# Design review: a nanobody against Cytospin-A

A proline in a helical stretch of Cytospin-A, from Clupeocephala, sits where two loops of the starting nanobody meet the target. Every structure here is computed, and each change in binding reflects how a structure prediction model rates that variant's interface, with nothing measured.

Target sequence, possibly a single domain: QDGFNMLLRRHGGSKRNSLLRWCQSRTQGYKNIDITNFSSSWADGLAFCAVYHSYLPSHISYSTLAPENKRENLGLAFKTGEAVGIGRTLTVEEMLRADGPNWQRVLGYVESIYRHFEM

Starting nanobody: QVQLVESGGGLVQAGGSLRLSCAASGLTSSIKAMGWFRQAPGKEREFVAAILRGGVAEYADSVKGRFTISRDNSKNTQYLQMNSLKPEDTAVYYCAASRRHQLRRESAYAYWGQGTQVTVSS

Modelled complex:
Amino acid sequence: QDGFNMLLRRHGGSKRNSLLRWCQSRTQGYKNIDITNFSSSWADGLAFCAVYHSYLPSHISYSTLAPENKRENLGLAFKTGEAVGIGRTLTVEEMLRADGPNWQRVLGYVESIYRHFEM
Amino acid sequence: QVQLVESGGGLVQAGGSLRLSCAASGLTSSIKAMGWFRQAPGKEREFVAAILRGGVAEYADSVKGRFTISRDNSKNTQYLQMNSLKPEDTAVYYCAASRRHQLRRESAYAYWGQGTQVTVSS
Repeated sequence: QDGFNMLLRRHGGSKRNSLLRWCQSRTQGYKNIDITNFSSSWADGLAFCAVYHSYLPSHISYSTLAPENKRENLGLAFKTGEAVGIGRTLTVEEMLRADGPNWQRVLGYVESIYRHFEM
Repeated sequence: QVQLVESGGGLVQAGGSLRLSCAASGLTSSIKAMGWFRQAPGKEREFVAAILRGGVAEYADSVKGRFTISRDNSKNTQYLQMNSLKPEDTAVYYCAASRRHQLRRESAYAYWGQGTQVTVSS
């Protein structure tokens, strides 16, 4: 808890950029990952799966996942998070909206993953 | 703040079983994950298994299906059941505890036991 708040203080409120860099670092080397934002980069669910796999590789068989299976990827990610106590604050349906996912809600969920594992 | 005491190591024939125990004392409410690492002669220490307070566990590929980690919260004690032991499992096994929900990363573990020797004869 305090560690994340210290991170925010050091970066002067650029929490979005700091969290984005963290996501990119955790997912370095993962196939089909190109995280540049908190909206479209997360829509197929693979970015969530990769972040979770980086901490829980026995719970996600990342090598078998495909970007076209968006609903399945998102479901697996949110189920994995729930299993370790990360609140399910995003729904698969909102991630698959035609106008794209809400970046502020994705940011909030990703922040909760960071706080869970790094704090 | 937290002390970890391992027991249960020893000599066993290949194919046999051992059960390691690790009792935690002190400020144990701060512990979110506990795990086992091992170090064979001439090798770097490697992850074996770990479990979150909530029961979710991770295993190294080399032991998956043969080793089971469990926790008795009422005794602040964790167990590593090691079945189908192989000579390559020979190592000093260390119990470790983390204040973070990190299972596999060694640097996240703040507290360490002294280690217990496991020797598997062929």

Numbering runs sequentially along each chain and follows no antibody scheme. The binder's CDR2 lies against target L56, P57, S58, H59 and V84. Its CDR3 shares P57 and also reaches target Y55, H116, F117 and E118.

## CDR3 around target P57 and Y55

Round 1 tries S98D/R104V in CDR3. Binder S98 has no lasting contact with the target, while R104 rests against target P57. In a word, the predicted result is worse, and by a wide margin. The model cannot place the variant with confidence, so there are no new contacts to read and neither mutation can be singled out.

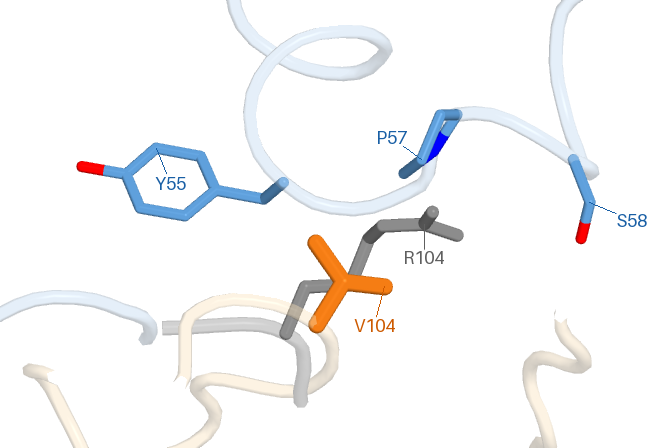
R104V beside target Y55, P57 and S58, with the old side chain in gray, the new one in orange and target residues in blue. Each close-up shows one of several predicted models, with close polar atoms joined by dashes; only those that persist from model to model count as bonds in the text.

Round 2 makes E106L, at a CDR3 glutamate that has no steady partner on the target. This mutation leaves predicted binding about as it is, and the starting design stays. The leucine finds no partner either, which probably explains why losing the charge matters so little.

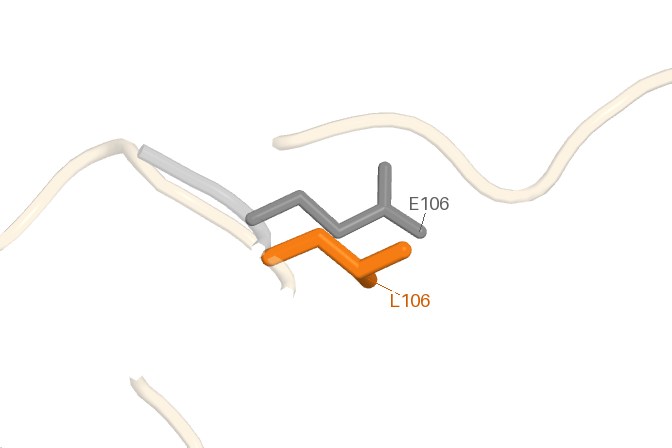
E106L in the binder, with no target residue near enough to draw.

Round 3 combines R104L/E106L, replacing the arginine on target P57 along with that same glutamate. Versus the best design so far, the pair is predicted to bind far better, and both mutations are carried forward. Binder L104 lies against P57, while L106 still makes no steady contact. Since E106L alone is neutral, R104L is the likely source of the gain. A proline ring offers a nonpolar surface, which leucine can plausibly cover without bringing a charge into the interface.

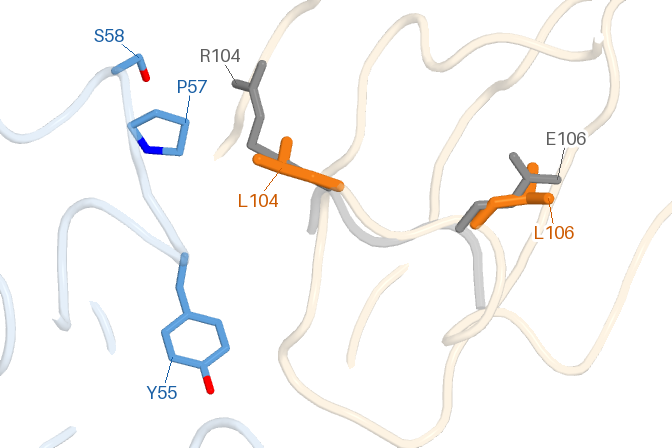
R104L/E106L with target Y55, P57 and S58.

Round 4 tests R99F/Q102D. Binder R99 only grazes target M119, whereas Q102 lies against target Y55 and hydrogen bonds to E118 and the backbone of F117. Grafting the pair onto the best design so far greatly loosens its modelled grip. No reliable pose emerges. Aspartate is shorter than glutamine, lacks its hydrogen bond donor and would put a negative charge near target E118, although the phenylalanine may also contribute.

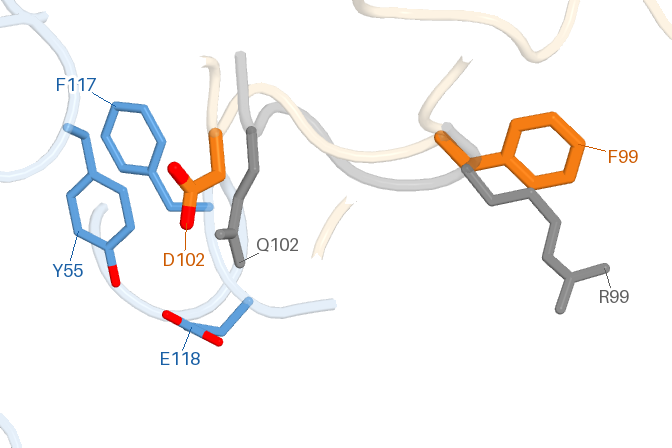
R99F/Q102D with target Y55, F117 and E118.

Round 5 applies S98D/L104V, changing a serine without steady contacts and the leucine on target P57. The variant's computed affinity falls sharply, and its position on the target is uncertain. As in round 1, valine may be too short to cover the proline, or aspartate may disturb CDR3. The two always appear together, so the cause stays open.

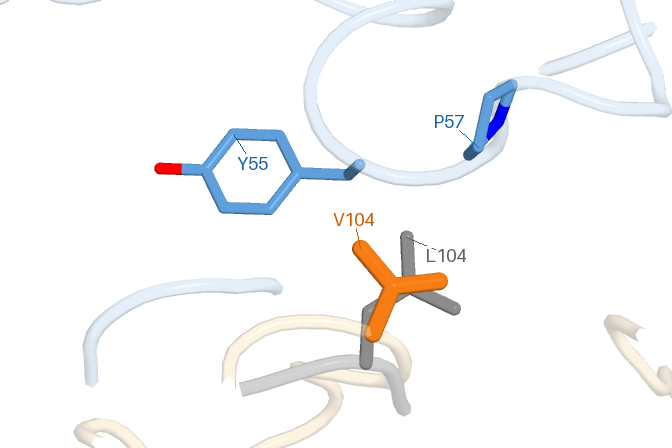
L104V with target Y55 and P57.

Round 6 makes Q102L alone, at the binder glutamine that meets target Y55, F117 and E118. Next to the best design so far, this variant is expected to bind far worse. The model settles on no trustworthy arrangement. Leucine is similar in bulk but its side chain cannot hydrogen bond, which suggests that this position depends on the polar amide.

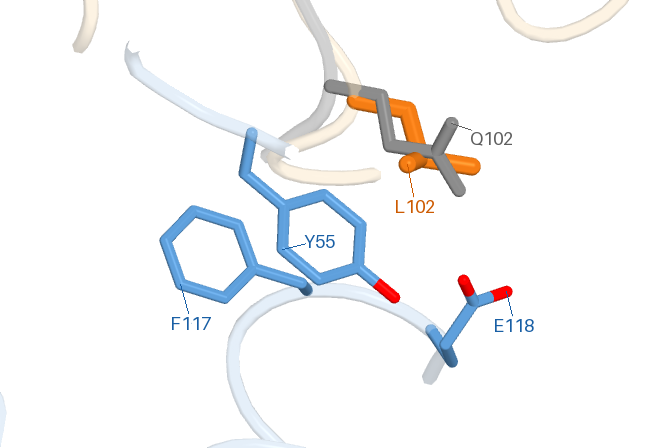
Q102L with target Y55, F117 and E118.

## CDR2 at target H59 and V84

Round 7 introduces L52F/V56H. Both original binder residues touch target V84, and V56 also meets target H59. The prediction sums up as much worse, with no dependable pose to inspect. Two aromatic rings may crowd a surface that accommodates aliphatic side chains, but neither is tested separately.

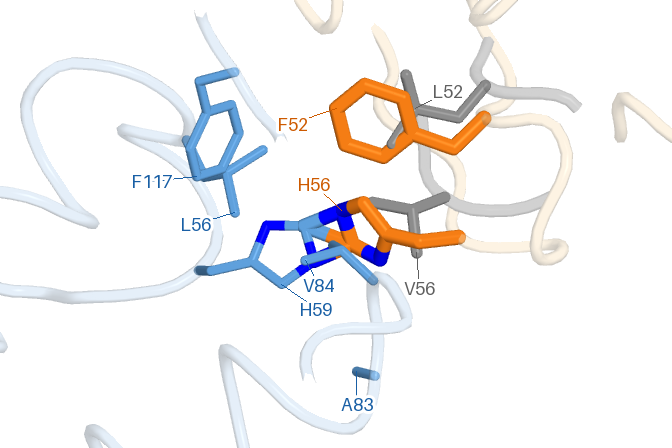
L52F/V56H with target L56, H59, A83, V84 and F117.

Round 8 pairs V56I/R105N. Binder V56 sits against target H59 and V84. In CDR3, R105 lies near the like charge of target R26, and by now lacks the salt bridge to target E118 that it has in the starting design. Together the mutations strengthen predicted binding, and both are kept. Binder I56 holds the same partners as valine, and N105 has no steady contact. Slightly fuller packing, relief of charge repulsion or both could account for the gain.

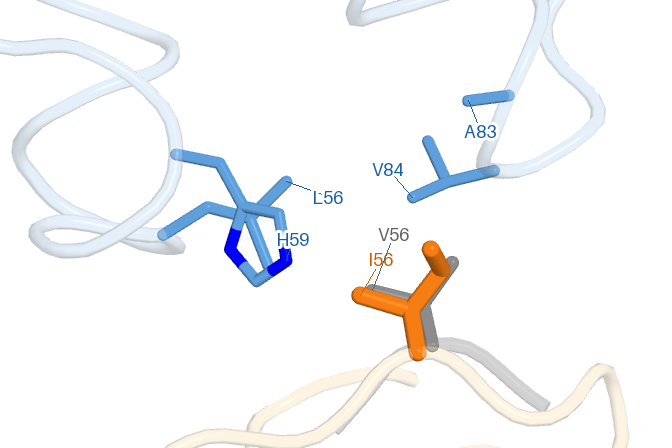
V56I in the binder with target L56, H59, A83 and V84.

## CDR3 at the end of the target chain

Round 9 makes R100L. In the best design so far, binder R100 leans on target E118 and forms a salt bridge with it. Versus that design, R100L is predicted to bind better, and it is carried forward. The leucine contacts target M119 instead. An exposed salt bridge often yields little net energy because both charges are already well solvated, so a nonpolar contact with methionine may be worth more here.

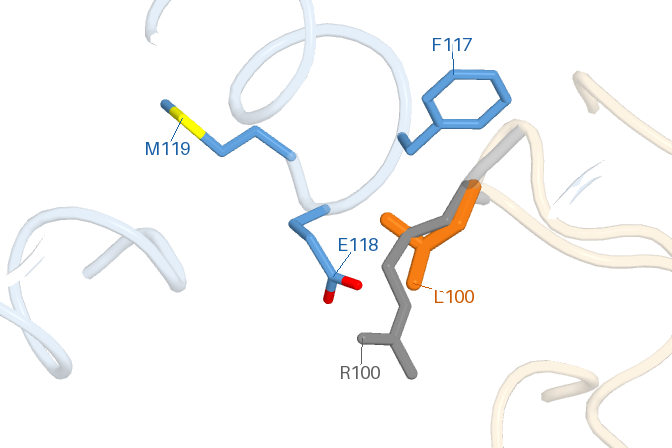
R100L with target F117, E118 and M119.

## Both loops along target Y55 to H59

Round 10 tries A57S/E58Q in CDR2. Binder A57 just brushes target S58 and H59. Binder E58 lies along target L56 through H59, hydrogen bonding to the side chains of S58 and H59 and to the backbone of S58. Adding these mutations to the best design so far loosens its predicted grip severely. The complex cannot be modelled with confidence. Glutamine keeps the length of glutamate but loses the charge and swaps an acceptor for a donor, which could upset those bonds. A contribution from A57S cannot be excluded.

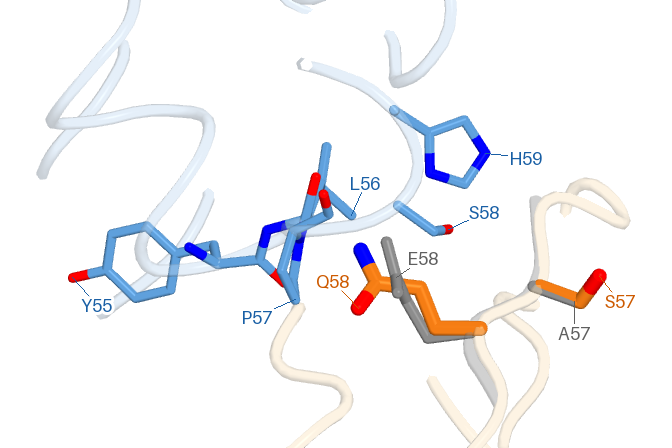
A57S/E58Q laid onto the earlier design's pose, with target Y55, L56, P57, S58 and H59.

Round 11 tests L103N/L104I in CDR3. Binder L103 makes only glancing contact with target L56, and L104 covers target P57. Computed affinity drops steeply, leaving no credible pose. Asparagine may remove nonpolar support for the loop, or isoleucine, which branches nearer the backbone, may fit the proline less well.

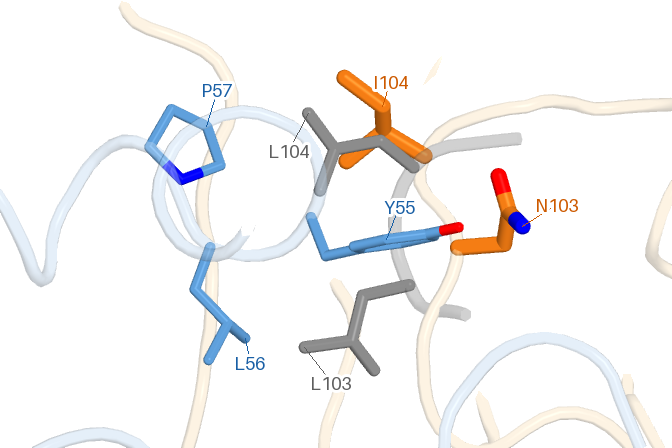
L103N/L104I laid onto the earlier design's pose, with target Y55, L56 and P57.

Round 12 makes E58S alone, at the binder glutamate that hydrogen bonds to target S58 and H59. Next to the best design so far, the variant is predicted to bind far worse. Its placement is unresolved. Serine can form hydrogen bonds, but it is uncharged and probably too short to reach the same partners.

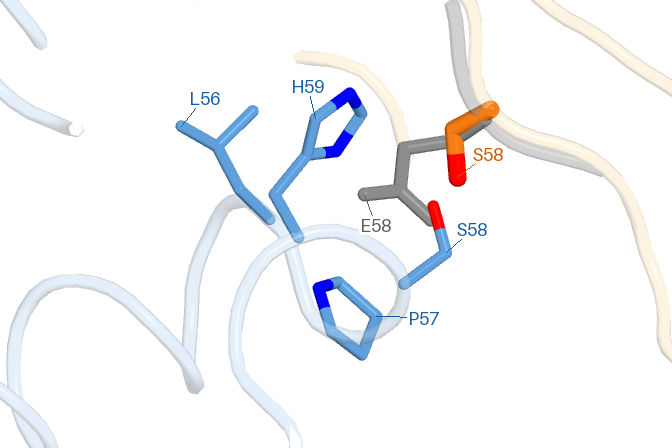
E58S in the binder, laid onto the earlier design's pose, with target L56, P57, S58 and H59.

Round 13 changes both loops with E58F/Q102R. Binder E58 bonds to target S58 and H59, and binder Q102 to target F117 and E118. Put briefly, the modelled outcome is far worse, and no convincing complex appears. Phenylalanine cannot reproduce the glutamate's hydrogen bonds. Arginine might be too long despite a charge that complements target E118, but this pair cannot show its separate effect.

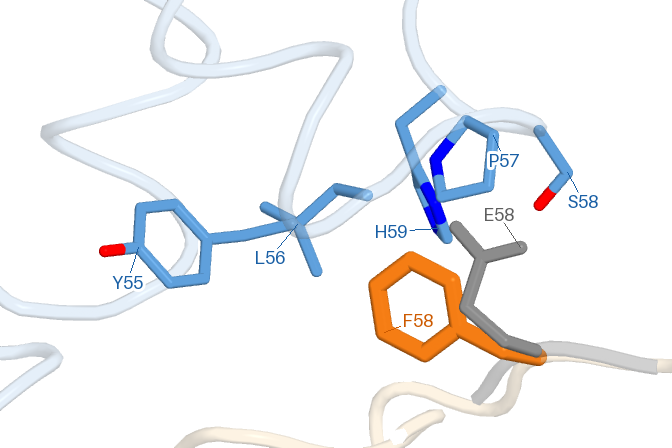
E58F laid onto the earlier design's pose, with target Y55, L56, P57, S58 and H59.

Round 14 exchanges isomers with I56L/L104I. Binder I56 touches target H59 and V84, and binder L104 touches target P57. The exchange weakens predicted binding and is not kept. Both new side chains retain the same partners, so the contacts do not explain the loss, though branching may alter the closeness of fit. Because I104 still sits on the proline here, L103N probably contributes to the larger loss in round 11.

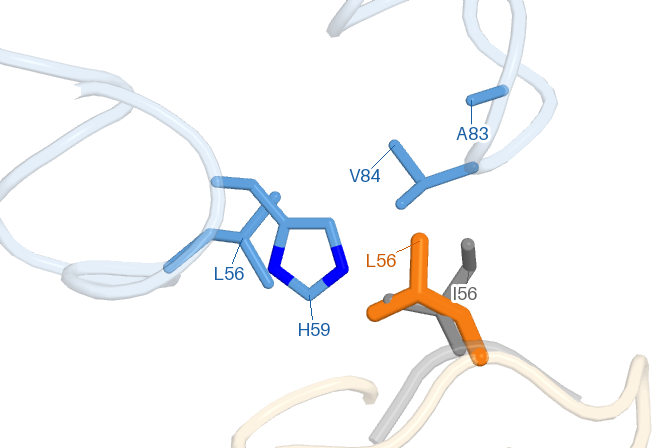
I56L in the binder with target L56, H59, A83 and V84.

Round 15 makes E58D, shortening the binder side chain that runs along target L56 through H59. Versus the best design so far, it is expected to bind far worse. Again the model offers no firm pose. Aspartate keeps the charge and lacks just one methylene group, so reach and geometry appear to matter at this position.

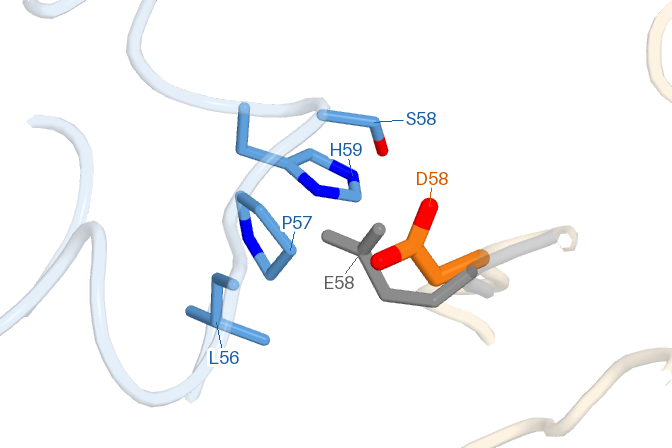
E58D laid onto the earlier design's pose, with target L56, P57, S58 and H59.

## The whole interface

The best design overall comes from round 9 and carries V56I/R100L/R104L/R105N/E106L. It is predicted to bind far better than the start, and its interface is modelled with confidence.

Final nanobody: QVQLVESGGGLVQAGGSLRLSCAASGLTSSIKAMGWFRQAPGKEREFVAAILRGGIAEYADSVKGRFTISRDNSKNTQYLQMNSLKPEDTAVYYCAASRLHQLLNLSAYAYWGQGTQVTVSS

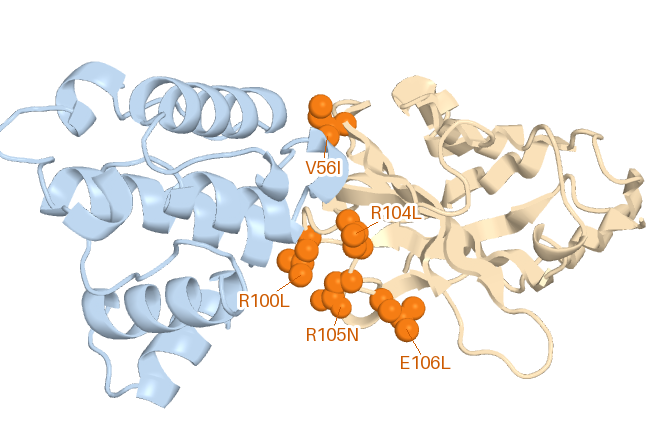
The final complex, with the target in pale blue, the binder in pale orange and side chains that differ from the start as orange spheres.

The predictions favor keeping two polar anchors in the binder. E58 bonds to target S58 and H59, and neither serine nor aspartate substitutes for it. Q102 meets target Y55, F117 and E118, and every variant that replaces it fares far worse. Binder H101 and K32 hydrogen bond to the backbones of target H116 and M119 respectively, though their importance is untested.

Around these anchors, the predictions favor aliphatic binder residues: L104 on target P57, L100 on target M119, I56 on target H59 and V84, and L52 on V84. Leucine appears preferable to arginine at both 100 and 104. A neutral residue at binder position 105 may help near target R26, while position 106 seems indifferent between glutamate and leucine.

The predictions disfavor shortening binder E58 or making Q102 nonpolar. On the weaker evidence of paired mutations, they also argue against aromatic rings at binder positions 52 and 56, aspartate at 98, asparagine at 103, and valine or isoleucine in place of the leucine that covers the target's proline.